# Shaping a minibinder against a PhoU domain-containing protein

A phenylalanine, set among valine, methionine and histidine side chains, marks this helical site on a PhoU domain-containing protein from an Acidobacteriota bacterium. A 66-residue minibinder meets it with its first and third helices. Every structure and every effect on binding described here comes from computation, not measurement.

Target: MDARTFAPGVDRTEVVEMSEQVVRMLLHVRQAFVRLDPASFEEARRLGRAVHLHGHALIDRLVSRTASRGAGVVEVDQDEVFIPMHLGRIADNIELLGLAIDRMVREGTPFTDRANREVRHLFDGVLEMLEGLRDALRTGNRTLVRYIQDAGKSCEAQANEYALFHEQRLIEGVCQPRSSSIYLAMLDHLKGVEWHARQVAEKLQPPIHIDGYS

Starting binder: SKDQEKLKEAVILIAKLFFKDIDKEEQEKIKDKVLKLLDELEEAGVPLPEDLKIVYDYIKEQKKNQ

Structure prediction before any mutation:
Amino acid sequence: MDARTFAPGVDRTEVVEMSEQVVRMLLHVRQAFVRLDPASFEEARRLGRAVHLHGHALIDRLVSRTASRGAGVVEVDQDEVFIPMHLGRIADNIELLGLAIDRMVREGTPFTDRANREVRHLFDGVLEMLEGLRDALRTGNRTLVRYIQDAGKSCEAQANEYALFHEQRLIEGVCQPRSSSIYLAMLDHLKGVEWHARQVAEKLQPPIHIDGYS
Amino acid sequence: SKDQEKLKEAVILIAKLFFKDIDKEEQEKIKDKVLKLLDELEEAGVPLPEDLKIVYDYIKEQKKNQ
């Protein structure tokens, strides 16, 4: 019942930094995709390691805090763990996007113009979501939460539609199976990014009042 | 309370699963302990937050496929 609205072990600055890191990761991977140049992915990889170092530091603080309390009150806010966890999963999905791009370049299996436009469209939508999430976390501006939720659901629906039509083209023999598996994986990873971003945004909403007069 | 302590322990163990480099044997031991704690909380009628339900369902599915 006595849920803390603020997690004392979580540095808000740290969560904001993680959110900036994943935005920059996605920018680098998008650039790698647009230019077909995996060299841009190296900075994204470095940033991903930095995101996970924040998670390691979180665990150390939680373990230390639990050990020092002894018998008594141990306070762990669930958002203290799950917000960084979702940001780490965002970073993981972005790294998987980078690996998919690297594979596409190494294997010489470029996408069609249509597939390229579809993936770029999703990159742009997901990037706009992540930038909104970073801004909401940095400034405490909760009015962005609804926008982030709506944008994410739109990206998810679009990715599902792209996957459905692509699968039909594959059945009809119109596209290459090897590039198809890379394309579908990238759609899945972009959906992973937007879904985890929406989970963080949901945690920023104020509690729902049940008394009903407002 | 006893239920609140179980909840907190499960959350810390889940954090370890996601952020620590641990070998597969230790991962499985932690997953077993998380399942036991969450099973007990559900049996006691304690509502689980959405993120915990997601992790709970994920671990249960992994164990079913072993």
């Amino acid at each position: 019942m006595d849920a803390r609205t603020f997690a004392p072990g979580v540095d808000r600055t740290e969560v904001v930094e993680m959110s900036e890191q994943v935005v920059r990761m996605l920018l680098h991977v998008r650039q790698a995709f647009v230019r077909l140049d995996p060299a841009s992915f190296e900075e994204a990889r470095r940033l991903g390691r930095a995101v996970h170092l924040h998670g390691h530091a979180l665990i150390d603080r939680l373990v230390s805090r639990t050990a020092s309390r002894g018998a008594g009150v141990v306070e762990v806010d669930q958002d203290e763990v799950f917000i960084p966890m979702h940001l780490g999963r965002i970073a993981d999905n972005i790294e998987l996007l980078g690996l998919a791009i690297d594979r596409m370049v190494r294997e010489g299996t470029p996408f069609t113009d249509r597939a390229n436009r579809e993936v770029r469209h999703l990159f742009d939508g997901v990037l706009e979501m992540l930038e909104g999430l970073r801004d909401a976390l940095r400034t405490g501006n909760r009015t962005l939460v609804r926008y982030i939720q709506d944008a994410g659901k739109s990206c998810e629906a679009q990715a599902n539609e792209y996957a459905l039509f692509h699968e039909q083209r594959l059945i009809e023999g119109v596209c290459q199976p090897r590039s198809s598996s890379i394309y579908l994986a990238m759609l899945d990873h972009l959906k992973g990014v937007e879904w985890h971003a929406r989970q963080v945004a949901e945690k920023l909403q104020p509690p729902i009042h049940i008394d009903g007069y407002s | 309370s006893k239920d609140q302590e179980k909840l907190k322990e499960a959350v810390i163990l889940i954090a370890k699963l996601f952020f620590k480099d641990i070998d597969k044997e230790e991962q499985e031991k932690i997953k077993d302990k998380v399942l036991k704690l969450l099973d007990e909380l559900e049996e006691a009628g304690v509502p689980l937050p959405e993120d915990l339900k997601i992790v709970y369902d994920y671990i249960k599915e992994q164990k079913k496929n072993q």

Each candidate is compared with the baseline, the best design so far. Mutations are always in the binder.

## F19L

Q: In helix 1, F19 lies against the target's G55, I59, P84 and M85, with a backbone hydrogen bond to H56. What does a smaller leucine do?

A: Predicted affinity is much higher, and this becomes the baseline. The binder shifts, placing L19 against the target's H56, I59, D60 and V63. Binder residues V11, I14 and F18 gain target Q78, F82 and I59 respectively, though F18 loses R89. The benefit may come from the whole rearrangement.

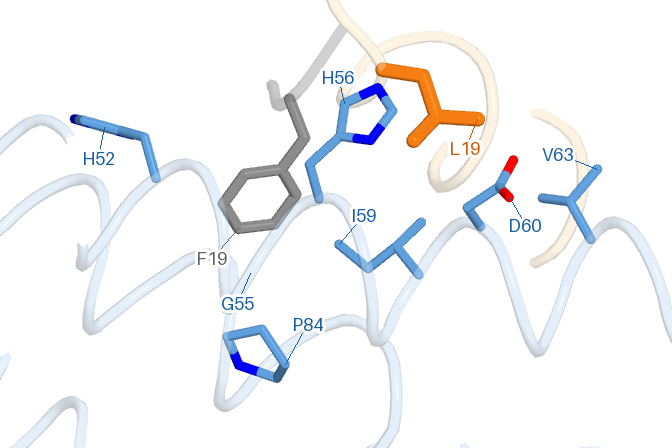
F19L near target H56, I59 and V63, with the old side chain gray, the new one orange and target residues blue. Throughout, dashed lines are the polar contacts of just the one model drawn; a bond that most other predictions lack is treated as absent in the text.

## K8Q

Q: K8, in helix 1, touches A71 and V76 in a target loop and hydrogen-bonds to the backbone of A71 and V74. How does neutral glutamine fare?

A: It scores far below the baseline and is dropped. The complex cannot be modelled reliably, leaving the cause unclear.

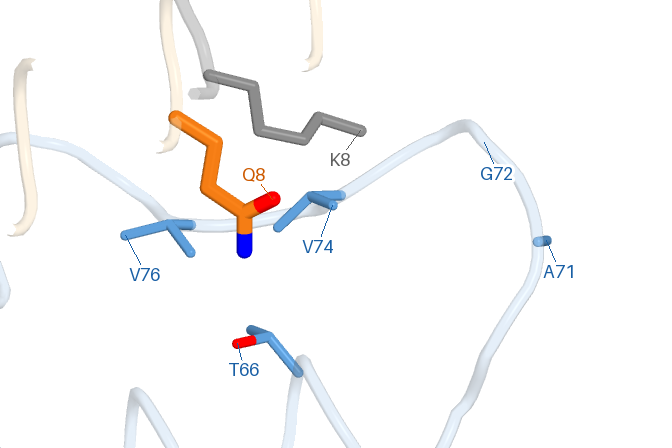
K8Q beside target A71, V74 and V76.

## D21V

Q: The loop residue D21 makes no consistent target contact. Does changing it to valine matter?

A: The mutation is predicted to be strongly deleterious, so D21 stays. No dependable binding arrangement emerges. Contacts do not explain this, though valine might disturb the loop's shape.

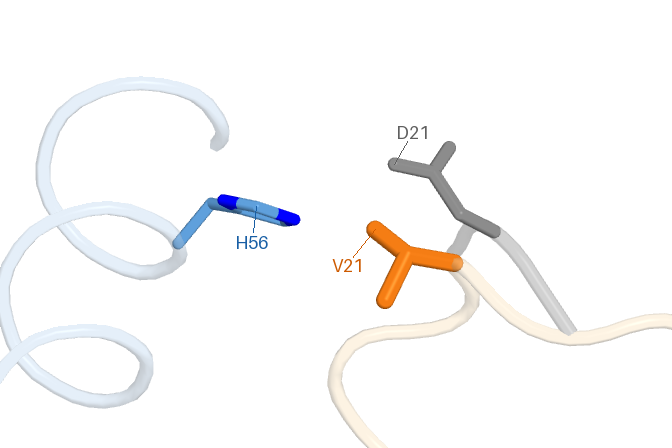
D21V, overlaid on the earlier design's pose, near target H56.

## D51N

Q: In helix 3, D51 touches the target's F82, hydrogen-bonds to H86 and forms a salt bridge with K203. What happens with asparagine, similar in shape but uncharged?

A: Predicted affinity is far lower, and the baseline stands. The binder's placement becomes uncertain. Losing the charge that pairs with K203 is a likely cause.

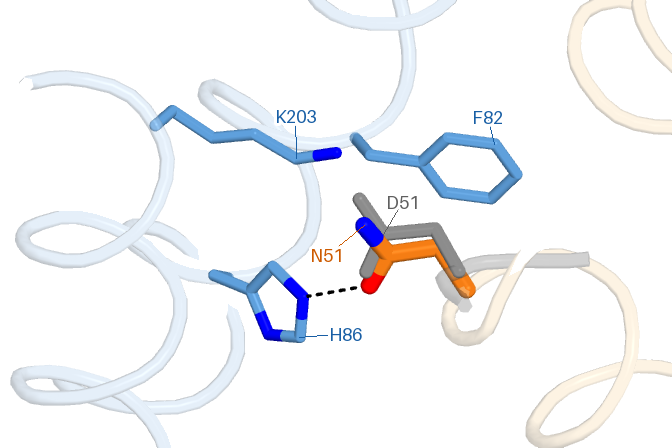
D51N with target F82, H86 and K203.

## D51H

Q: How does histidine do in place of D51, among the same target residues F82, H86 and K203?

A: This candidate scores far below the baseline and is set aside, again without a trustworthy model of the complex. Histidine can hydrogen-bond, but presumably cannot replace a negative charge.

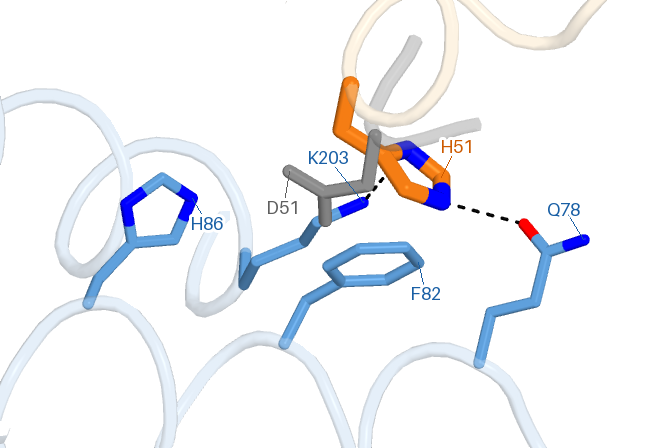
D51H near target F82, H86 and K203.

## L19K

Q: L19 rests against the target's H56, I59, D60 and V63. What is the effect of lysine?

A: Predicted affinity is lower, so leucine remains. K19 keeps H56 and I59 and forms a salt bridge with target D60, but loses V63. The new charge pair apparently does not repay the loss of a hydrophobic side chain.

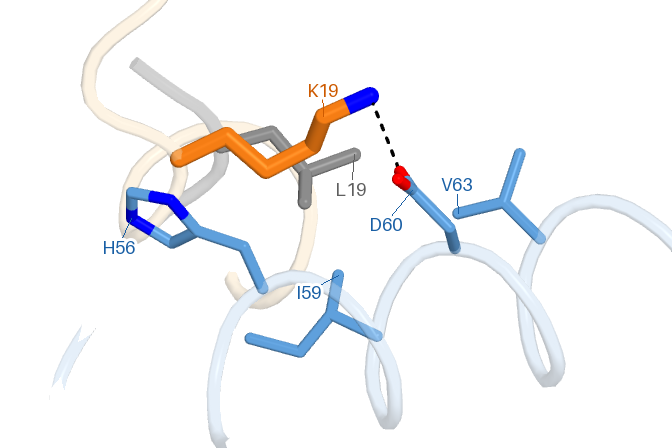
L19K among target H56, I59, D60 and V63.

## L52F

Q: The binder's L52, in helix 3, touches the target's F82. What does an aromatic ring do here?

A: The mutation is predicted to be beneficial and joins the baseline. F52 reaches both F82 and Q78 on the target, and the binder's V11 also gains F82. The larger hydrophobic surface probably covers this patch more fully.

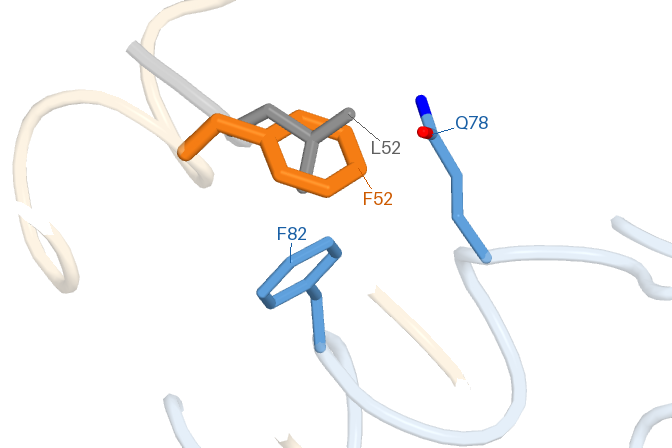
L52F beside target Q78 and F82.

## F52H

Q: F52 now spans the target's Q78 and F82. How does histidine's smaller, polar ring compare?

A: It scores far below phenylalanine, which stays. The binder's histidine touches only F82. Farther away, binder K8 loses both hydrogen bonds to the target loop, and I12 loses target T66. A hydrophobic residue here may help seat helix 1 as well.

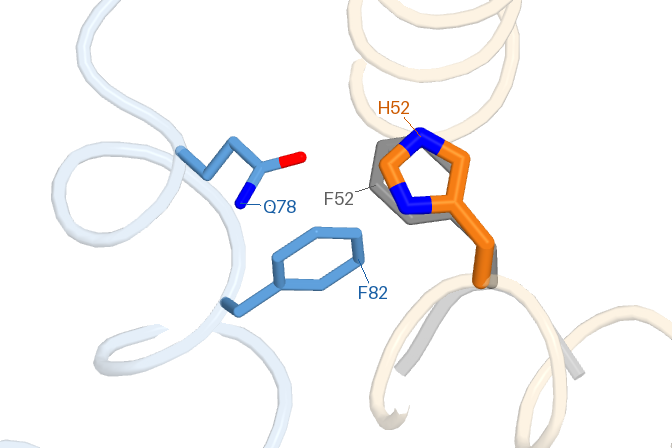
Binder mutation F52H beside target Q78 and F82.

## K8F

Q: K8 touches the target's A71 and V76 and hydrogen-bonds to the backbone of A71 and V74. What follows from substituting phenylalanine?

A: Predicted affinity is much lower, and the candidate is discarded. F8 contacts only V76. Its ring cannot hydrogen-bond to the loop backbone, which plausibly explains the loss.

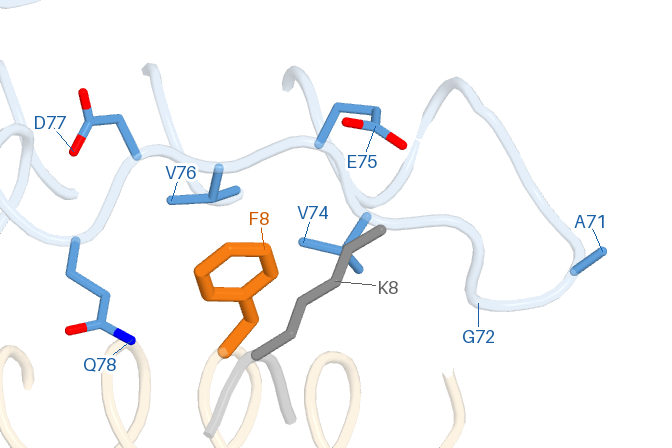
K8F near target A71, V74 and V76.

## K8Q

Q: K8 still engages the target's A71, V74 and V76. How does glutamine fare in a binder carrying L52F?

A: This time it scores above the baseline and is adopted. Q8 touches the target's E75 and V76 and hydrogen-bonds to the V76 backbone, while binder V11 also gains V76. The amide seems to offer another way to hold the loop. Only L52F separates the two K8Q candidates, so the predicted effect appears to depend on context.

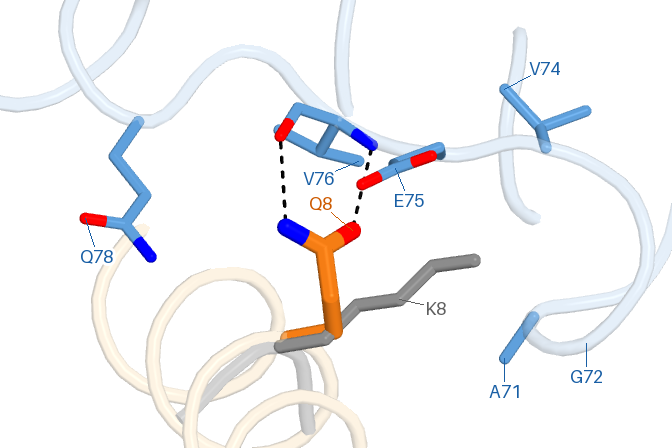
K8Q near target V74, E75 and V76.

## D51K

Q: D51 contacts the target's F82 and H86 and pairs with K203. What does reversing its charge do?

A: Lysine is predicted to be strongly deleterious and is not kept. No reliable complex is obtained. Repulsion from target K203 may compound the loss of the salt bridge.

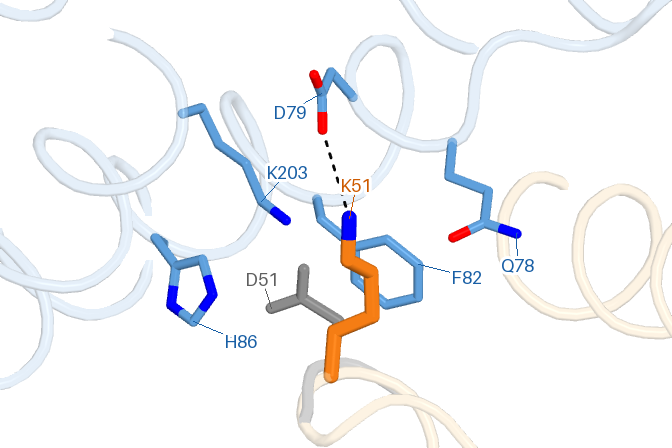
D51K near target D79, H86 and K203.

## K16F and L19F

Q: In helix 1, K16 touches the target's V63, while L19 touches H56, I59, D60 and V63. What if both become phenylalanine?

A: Predicted affinity is higher, and both enter the baseline. The binder shifts, with F16 covering the target's I59 and V63. F19 lies against target H52, G55, L58, I59, P84 and M85 and regains its backbone hydrogen bond to H56. Binder F18 trades I59 for R89, and E5 gains V73.

Neither mutation can be credited alone. Since leucine scored far above phenylalanine at position 19 earlier, the preference there probably depends on the surrounding residues and the pose.

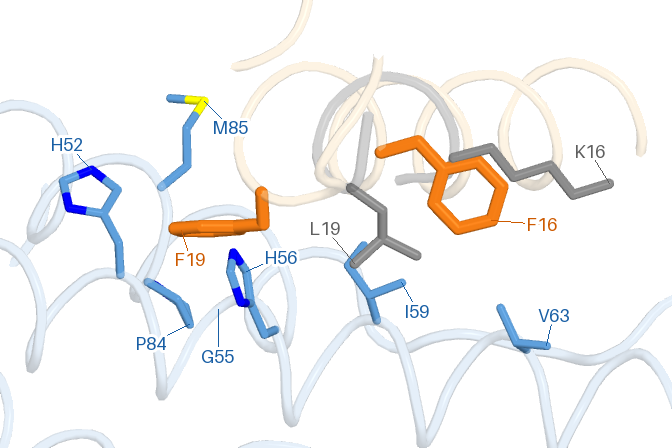
K16F and L19F with target H56, I59, V63, P84 and M85.

## E50Q

Q: E50, in helix 3, has no lasting target contact. What does removing its charge do?

A: The mutation is predicted to be neutral, and the baseline is unchanged. Q50 also makes no consistent contact, suggesting this charge contributes little.

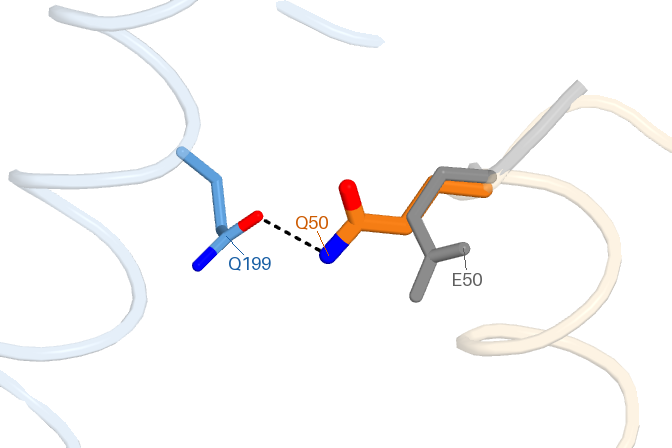
E50Q with target Q199.

## D51M

Q: D51 engages the target's F82, H86 and K203, but also lies near the like-charged D79. How does hydrophobic methionine compare?

A: It scores far below aspartate, which stays. M51 touches the target's F82, M85 and H86, but the hydrogen bond and salt bridge vanish. Binder V11, F19 and I54 also lose contacts, while Q8 gains one. Escaping D79 apparently cannot make up for the lost polar interactions.

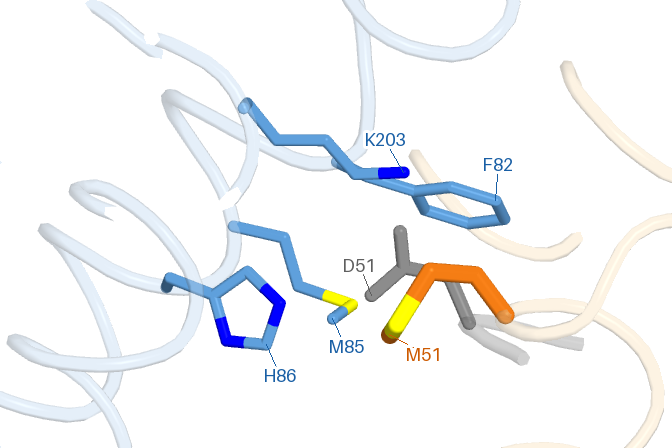
D51M among target F82, M85, H86 and K203.

## A44G

Q: A44, in helix 2, makes no regular contact with the target. What does glycine change?

A: Predicted affinity is about the same, so alanine is retained. G44 likewise stays clear of the target, which probably explains the indifference.

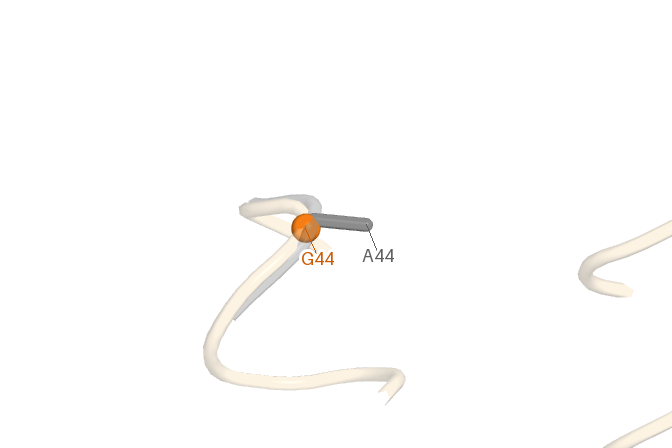
A44G, with no target residue close enough to draw.

## What the predictions favor

The best design carries K8Q, K16F and L52F, with position 19 back at its original phenylalanine. Its interface is modelled with confidence, and its predicted affinity is far higher than the starting binder's.

Final binder: SKDQEKLQEAVILIAFLFFKDIDKEEQEKIKDKVLKLLDELEEAGVPLPEDFKIVYDYIKEQKKNQ

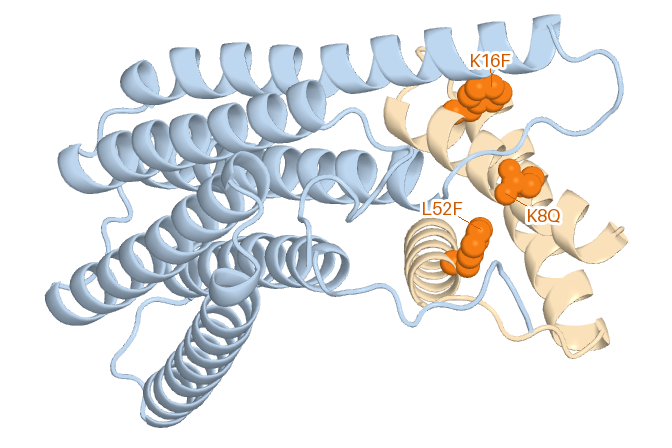
The final complex, with the target pale blue, the binder pale orange and side chains differing from the start as orange spheres.

The predictions favor hydrophobic cover over two target patches. Around the target's F82, phenylalanine at binder position 52 works alongside V11 and I14. Around the target's I59, V63 and M85, they favor phenylalanines at 16 and 19 together, although leucine at 19 suits another pose.

Polar contacts accompany this cover. Binder position 51 calls for aspartate facing the target's H86 and K203, as every replacement tried is predicted to be strongly deleterious. Position 8 favors a side chain that hydrogen-bonds to the target loop's backbone, with glutamine preferred only once F52 is present.

The substitutions to avoid, by these predictions, are phenylalanine at binder position 8, lysine at 19, valine at 21, histidine at 52 and any that removes the negative charge at 51.